Designing an antibody Fv against amicyanin

The target is amicyanin from Nitrosocosmicus: MTINRGDKLIWVNKDFGIHTVTENQGLFGSKALRPDQTFEFTFENAGTYDYHCKLHPEMVGKIIVN

The starting Fv, numbered sequentially along each chain: VH: QVQLVQSGAEVKKPGASVKVSCKASGYTFTGYAINWVRQAPGQGLEWIGVIKPGTGKTWLDQKFKDRVTITVDKSTSTAYMELSSLRSEDTAVYYCARVKSTSLLMEYWGQGTLVTVSS VL: EIVLTQSPATLSLSPGERATLSCRASESVSHGDEHFLNWFQQKPGQPPKLLIHAASTLMSGVPSRFSGSGSGTDFTLTISSLEPEDFAVYFCQQIMKLPQTFGGGTKVEIK

Folding the sequences together gives this model.
Amino acid sequence: MTINRGDKLIWVNKDFGIHTVTENQGLFGSKALRPDQTFEFTFENAGTYDYHCKLHPEMVGKIIVN
Amino acid sequence: QVQLVQSGAEVKKPGASVKVSCKASGYTFTGYAINWVRQAPGQGLEWIGVIKPGTGKTWLDQKFKDRVTITVDKSTSTAYMELSSLRSEDTAVYYCARVKSTSLLMEYWGQGTLVTVSS
Amino acid sequence: EIVLTQSPATLSLSPGERATLSCRASESVSHGDEHFLNWFQQKPGQPPKLLIHAASTLMSGVPSRFSGSGSGTDFTLTISSLEPEDFAVYFCQQIMKLPQTFGGGTKVEIK
Repeated sequence: MTINRGDKLIWVNKDFGIHTVTENQGLFGSKALRPDQTFEFTFENAGTYDYHCKLHPEMVGKIIVN
Repeated sequence: QVQLVQSGAEVKKPGASVKVSCKASGYTFTGYAINWVRQAPGQGLEWIGVIKPGTGKTWLDQKFKDRVTITVDKSTSTAYMELSSLRSEDTAVYYCARVKSTSLLMEYWGQGTLVTVSS
Repeated sequence: EIVLTQSPATLSLSPGERATLSCRASESVSHGDEHFLNWFQQKPGQPPKLLIHAASTLMSGVPSRFSGSGSGTDFTLTISSLEPEDFAVYFCQQIMKLPQTFGGGTKVEIK
């Protein structure tokens, strides 16, 4: 997913299980998100951010900030 | 007053299907999920699946996914669980329970429906 | 799937005695300070009754003689002084991952 500096992303847990949004280097991370709970983060710096779910490490994502 | 009232006991032969109903009252039906759980005689509890009535979306234990269908009728505030291709191992009390998605608490349960599968 | 193993299977005690029930998970059911482990009580012919959620938080109306503790993979339900109405089967449940799973139960019976 590609966004610009200053953009805010909102993650919504649309699953019935528990998930997290955890950046691989520890730059941001959510608490445990129950169904329909959200996590927000505003990206102020350009770069590539890889993230995963701590509870389901195979669930991964990538944010590219220009 | 939150209440979940289930359909009556069923006796079935192997290979048949059963459809258990769970009528909800005392709350906004689409505001809470409905879990289905079963308990074989003298045994523990086994999670079958859950439905969100607002969207009709379901999550099922993989062990049941080819044999179980969970649905709702929003107009009657009723959830249904249908189990097909019944075997003797499916003999159990089947429960529905209300779940608030944000807490996952199963505080309110139906009275249970005994399904007996015998040859 | 997370397997929950309860021990002992049966606990034979008298009124006034302390009951200690164990639930062990095959993998952690905790994330930070949050514990996704519940306890239920069940009497014959009745649906399960939720007693404790988040490992240690008592549901409203549950007597203070009940307490829960533990983290990660090891959890305990304690009944400090058994009353006649406490003789029942107790189940732990994890809600961290789907499918949700329950322990096999501990029957607390009168000696």

All structures and binding outcomes described here are computed predictions rather than measurements.

1. Does heavy-chain Ser103Asn/light-chain Leu98Asn raise, lower or preserve predicted binding? It roughly preserves it, and the starting design remains the template. Heavy-chain position 103 only grazes target Arg34 with either side chain. Light-chain Leu98 lies against target Phe16 and Gly17, whereas asparagine hydrogen-bonds to the Phe16 backbone, so a polar contact may make up for the lost packing.

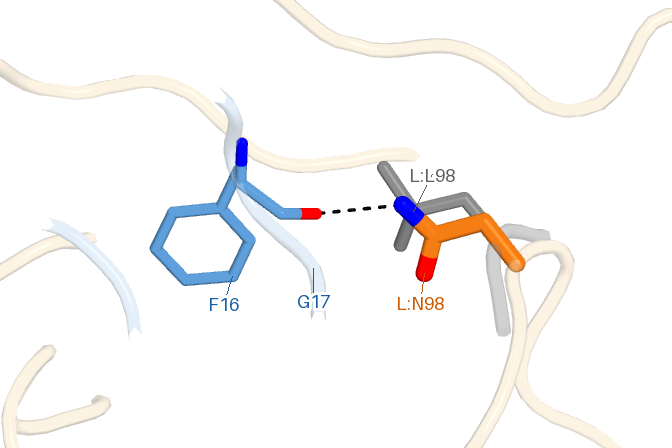
Light-chain Leu98Asn, with the old side chain gray, the new one orange, and target Phe16 and Gly17 blue. Each close-up shows one of several predicted models, with close polar atoms joined by dashes; some don't hold up in repeat predictions, and the text doesn't count them.

2. Is heavy-chain Trp59Ile/light-chain Gln100Tyr harmful or helpful to the modelled complex? Harmful, so the template stays. Heavy-chain Trp59 rests on target Asp15 and Phe16 and hydrogen-bonds to Asp15, while light-chain Gln100 just brushes Phe16. The candidate cannot be placed reliably on the target. Isoleucine lacks tryptophan's broad ring and hydrogen-bond donor, a plausible cost, though the added tyrosine may also matter.

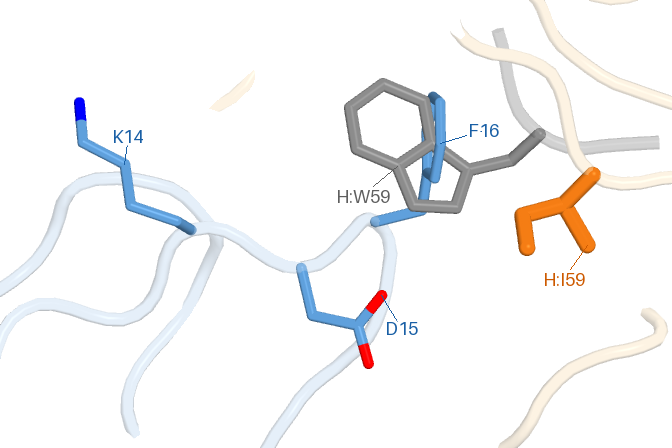
Heavy-chain Trp59Ile beside target Lys14, Asp15 and Phe16.

3. Imagine the template changed only by heavy-chain Thr102Lys/light-chain His31Asn. How would its affinity compare? It is predicted to be comparable, and neither substitution is kept. The longer heavy-chain Lys102 reaches target Asp36 and Gln37, where threonine hardly meets the surface. Light-chain Asn31 keeps histidine's contact with target Ala32 but trades Thr20 for a hydrogen bond to Lys54, with no evident net gain.

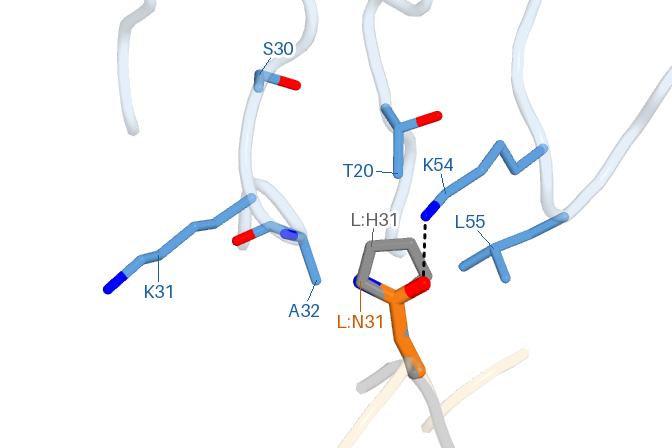
Light-chain His31Asn near target Thr20, Ala32 and Lys54.

4. Does light-chain Phe36Tyr/Leu98Ala raise, lower or preserve predicted binding? It lowers it greatly, and the template stands. Light-chain Phe36 sits against target Ile18, Ala32 and Arg34, and Leu98 against target Phe16 and Gly17. No dependable structure emerges for the candidate. The added hydroxyl may fit poorly, or alanine may fall short because it offers neither leucine's bulk nor asparagine's hydrogen bond.

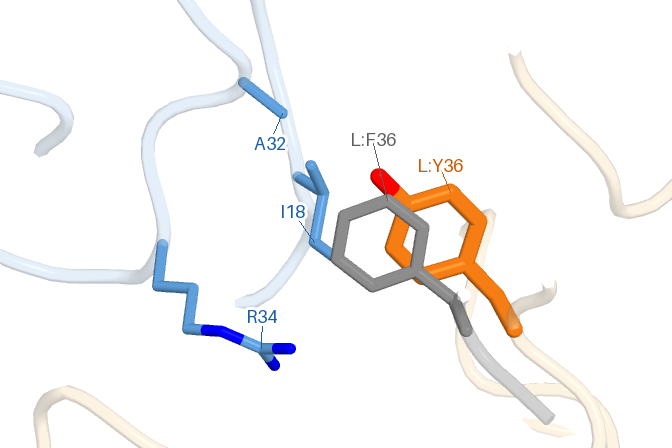
Light-chain Phe36Tyr with target Ile18, Ala32 and Arg34.

5. Is heavy-chain Ala33Phe/light-chain Met96Leu harmful or helpful to the complex? Helpful in the prediction, and this candidate becomes the template. Heavy-chain Phe33 extends alanine's contact with target Phe16 to Pro35, and light-chain Leu96 adds target Ile18 to methionine's contact with Leu55. Elsewhere, light-chain His31 picks up target Lys31, and heavy-chain Lys52 leaves Phe16. Wider hydrophobic coverage probably explains the gain, though either substitution could supply it.

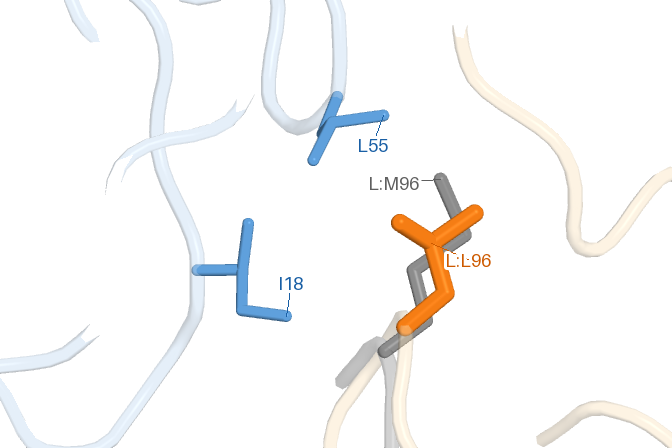
Light-chain Met96Leu beside target Ile18 and Leu55.

6. Suppose a candidate differs from the template only by light-chain His31Ser/Lys97Phe. How would its affinity compare? Predicted affinity is higher, and both substitutions are carried forward. Histidine leans on target Thr20, Lys31 and Ala32, while serine makes only glancing contacts. Lysine and phenylalanine both meet target Leu55. The contacts do not explain the gain, although a nonpolar ring may suit that leucine better.

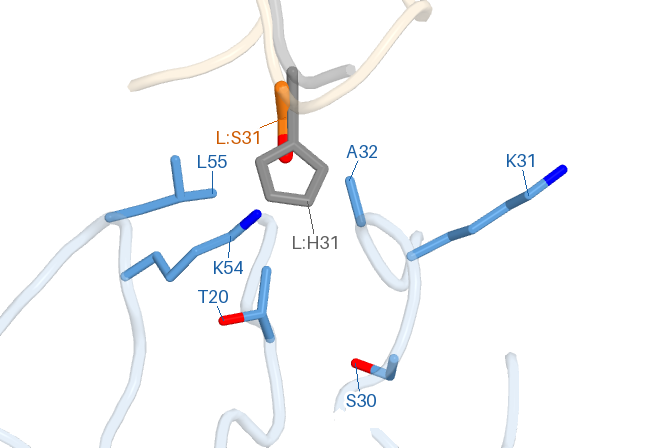
Light-chain His31Ser near target Thr20, Lys31, Ala32 and Leu55.

7. Does heavy-chain Trp59Tyr/light-chain Leu96Val raise, lower or preserve computed binding? It lowers it sharply, so the template is unchanged. Heavy-chain Tyr59 still meets target Phe16 but loses both the packing and the hydrogen bond at Asp15. The shorter light-chain Val96 keeps target Leu55 but misses Ile18, and heavy-chain Leu104 slips off Phe16. New contacts elsewhere, including two heavy-chain lysines against Phe16, apparently cannot compensate.

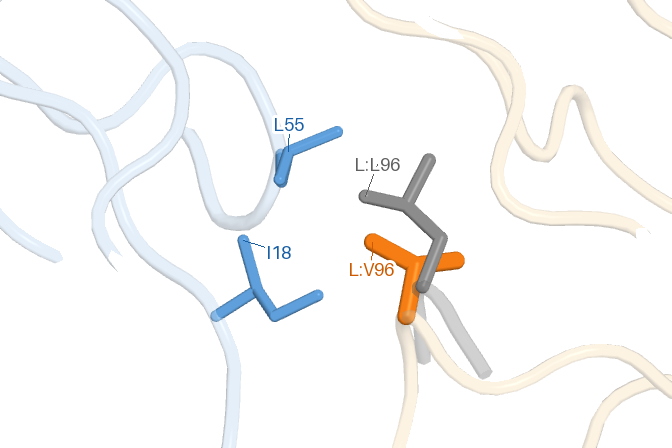
Light-chain Leu96Val with target Ile18 and Leu55.

8. Is light-chain Ile95Phe/Leu96Val harmful or helpful to the modelled complex? Very harmful, and the pair is dropped. Light-chain Phe95 settles on target Ile18, which isoleucine only skims, while Val96 again keeps only target Leu55. Despite some gains elsewhere, light-chain Phe36 loses target Arg34 and light-chain Leu98 loses target Gly17. Valine now features in two large setbacks, which casts suspicion on it without isolating its effect.

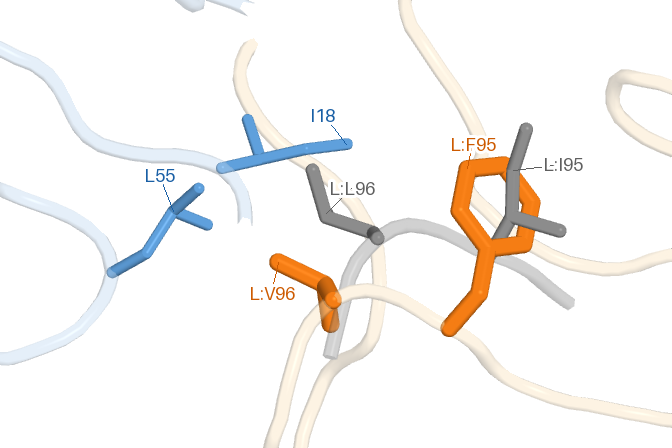
Light-chain Ile95Phe/Leu96Val beside target Ile18 and Leu55.

9. Picture the template with just light-chain Phe97Ile/Gln100Ala. How would its affinity compare? Lower affinity is expected, so the template stays. Light-chain Ile97 scarcely reaches target Leu55, where phenylalanine packs, and Ala100 gives up glutamine's faint contact with target Phe16. Heavy-chain Val99 gains a contact with Phe16, but the thinner coverage of Leu55 may outweigh it.

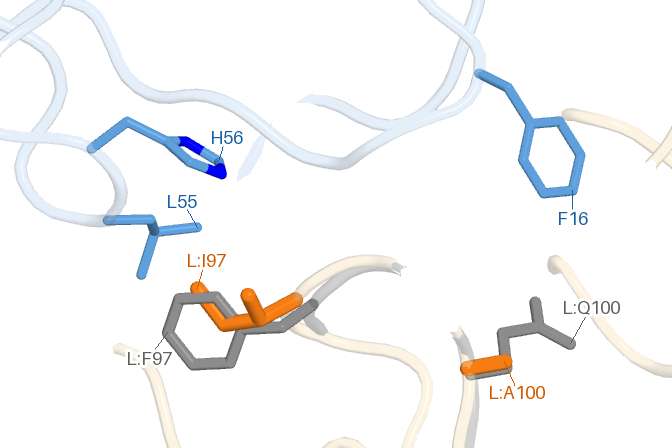
Light-chain Phe97Ile/Gln100Ala with target Phe16, Leu55 and His56.

10. Does light-chain Ser31Lys/Leu96Ile raise, lower or preserve predicted binding? It lowers it by a wide margin, and neither substitution is kept. Unlike serine, light-chain Lys31 lies against target Ala32 and Lys54, bringing two positive charges close together. Light-chain Ile96, like valine, holds target Leu55 but loses Ile18. Charge repulsion, a poor fit for branching near the backbone, or both could be responsible.

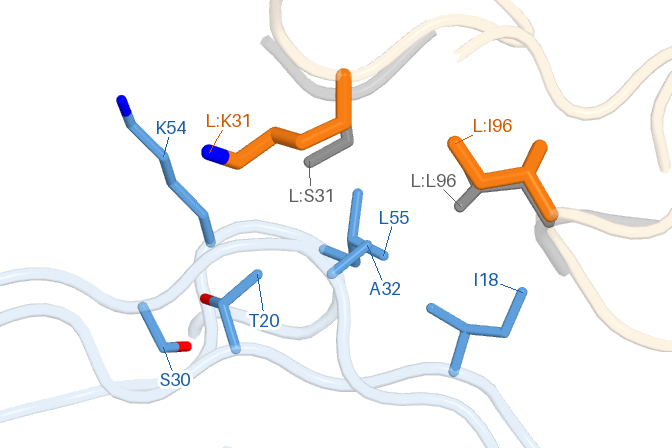
Light-chain Ser31Lys/Leu96Ile near target Ile18, Ala32, Lys54 and Leu55.

11. Is heavy-chain Phe33Tyr/light-chain Ser31Tyr harmful or helpful to the complex? Neither; it is modelled as roughly neutral, and the template stands. Heavy-chain Tyr33 meets target Phe16 and Pro35 just as phenylalanine does. Light-chain Tyr31 reaches much further than serine, spreading over target Thr20, Lys31, Ala32, Lys54 and Leu55. The even result suggests that covering this largely polar patch adds little.

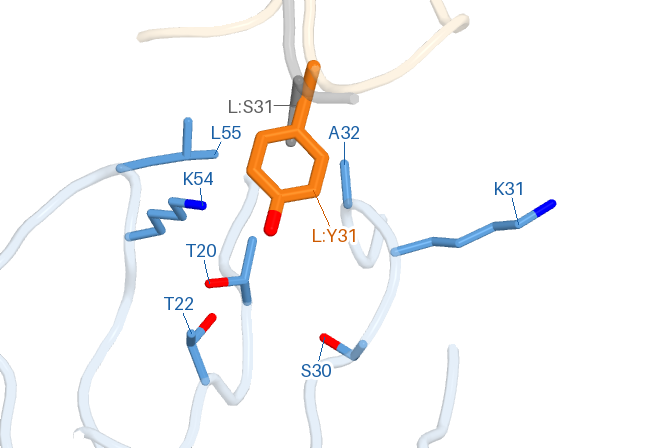
Light-chain Ser31Tyr with target Thr20, Lys31, Ala32, Lys54 and Leu55.

12. Imagine the template altered only by heavy-chain Lys52Arg/Leu104Tyr. How would its affinity compare? Computed affinity is higher, making this the new template. Heavy-chain Arg52 maintains lysine's salt bridge to target Asp36. Heavy-chain Tyr104 retains leucine's contacts with target Phe16, Ile18 and Pro35, adds Arg34, and hydrogen-bonds to the Phe16 backbone. A ring that both packs and bonds is a plausible source of the gain, though arginine may contribute.

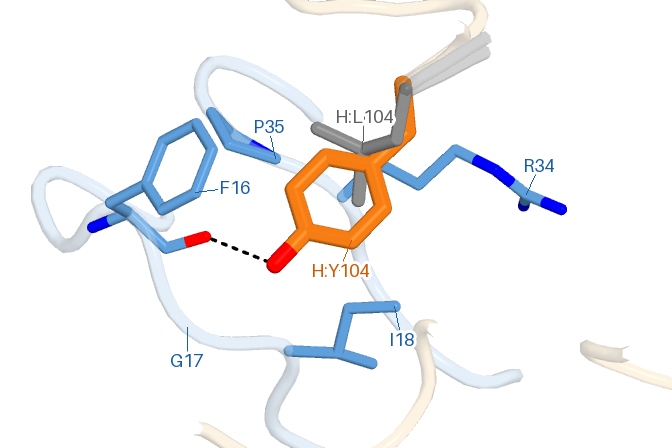
Heavy-chain Leu104Tyr among target Phe16, Ile18, Arg34 and Pro35.

13. Does heavy-chain Ser103Thr/Met106Ile raise, lower or preserve predicted binding? It lowers it, and the template is retained. Heavy-chain position 103 grazes target Arg34 before and after, and position 106 has no lasting target contact in either form. Heavy-chain Thr102 even gains packing and a backbone hydrogen bond with target Gln37. The contacts leave the decline unexplained; the branched side chains might disturb the loop's shape.

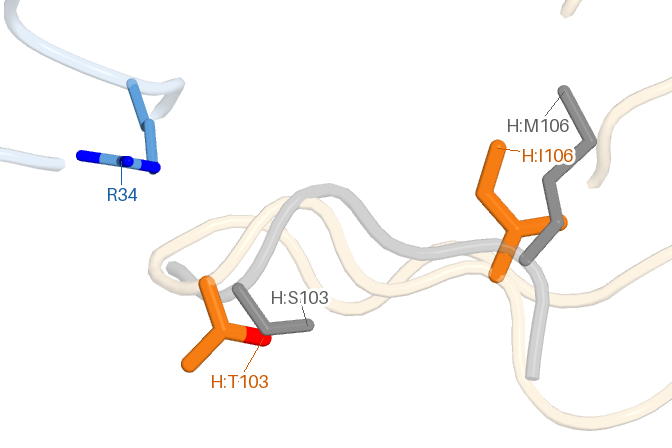
Heavy-chain Ser103Thr/Met106Ile with target Arg34.

14. Is heavy-chain Val50Leu/light-chain Phe97Trp harmful or helpful to the modelled complex? Strongly harmful, so both are discarded. Heavy-chain Leu50 still meets target Phe16, and light-chain Trp97 still meets target Leu55. Although light-chain Ile95 gains Phe16, heavy-chain Trp47 loses it, and light-chain Leu96 and Leu98 lose target Leu55 and Gly17, respectively. The extra bulk seems to displace well-seated neighbours.

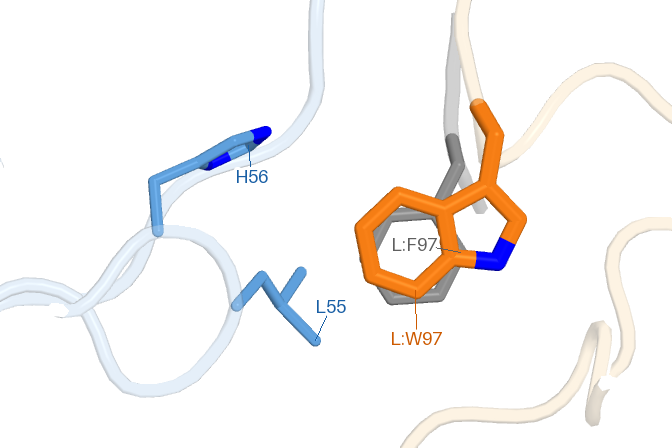
Light-chain Phe97Trp beside target Leu55 and His56.

15. Suppose the template receives only heavy-chain Arg52Gly/light-chain Glu34Arg. How would its affinity compare? Far lower affinity is predicted, and the template stays. Heavy-chain Arg52 forms a salt bridge with target Asp36, as light-chain Glu34 does with target Arg34. The candidate's placement is uncertain, but glycine cannot make the first bridge, and arginine would put a like charge at the second. Either change could account for the drop.

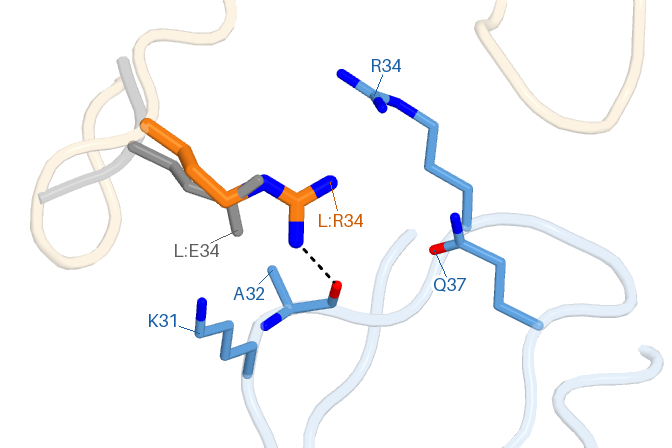
Light-chain Glu34Arg near target Lys31, Ala32, Arg34 and Gln37.

The best design overall is candidate 12, which carries heavy-chain Ala33Phe/Lys52Arg/Leu104Tyr and light-chain His31Ser/Met96Leu/Lys97Phe. It is predicted to bind far better than the starting Fv, with moderate confidence in the modelled interface.

Its sequence: VH: QVQLVQSGAEVKKPGASVKVSCKASGYTFTGYFINWVRQAPGQGLEWIGVIRPGTGKTWLDQKFKDRVTITVDKSTSTAYMELSSLRSEDTAVYYCARVKSTSYLMEYWGQGTLVTVSS VL: EIVLTQSPATLSLSPGERATLSCRASESVSSGDEHFLNWFQQKPGQPPKLLIHAASTLMSGVPSRFSGSGSGTDFTLTISSLEPEDFAVYFCQQILFLPQTFGGGTKVEIK

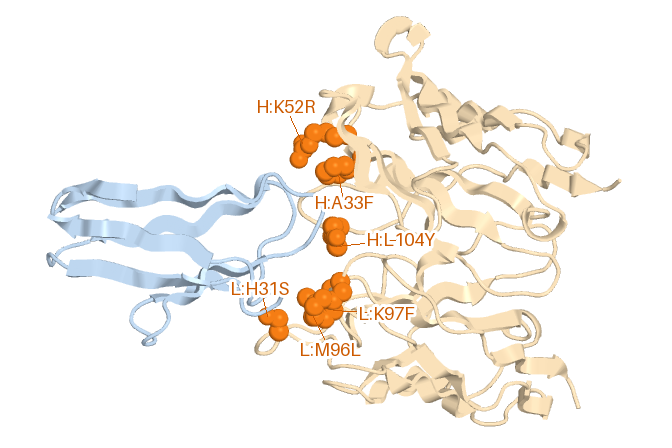
The final complex, with the target pale blue, the binder pale orange, and side chains that differ from the start as orange spheres.

What does this target want from a binder? The predictions favor close hydrophobic packing around target Phe16, Ile18, Pro35 and Leu55, though paired substitutions leave each residue's share uncertain. On the heavy chain, that means an aromatic ring at 33, Trp47 and Val50 against Phe16, and Trp59 and Tyr104 combining packing with hydrogen bonds. On the light chain, it means Phe36 against Ile18, Leu96 spanning Ile18 and Leu55, and Phe97 against Leu55. Light-chain position 98 appears to accept leucine's packing or asparagine's hydrogen bond, and serine suffices at 31. Complementary charges complete the site: positive at heavy-chain 52 for target Asp36, and negative at light-chain 34 for target Arg34.

The predictions disfavor candidates that give up those salt bridges, replace heavy-chain Trp59, put valine or isoleucine at light-chain 96, bring a lysine close to target Lys54, or enlarge heavy-chain Val50 and light-chain Phe97 together.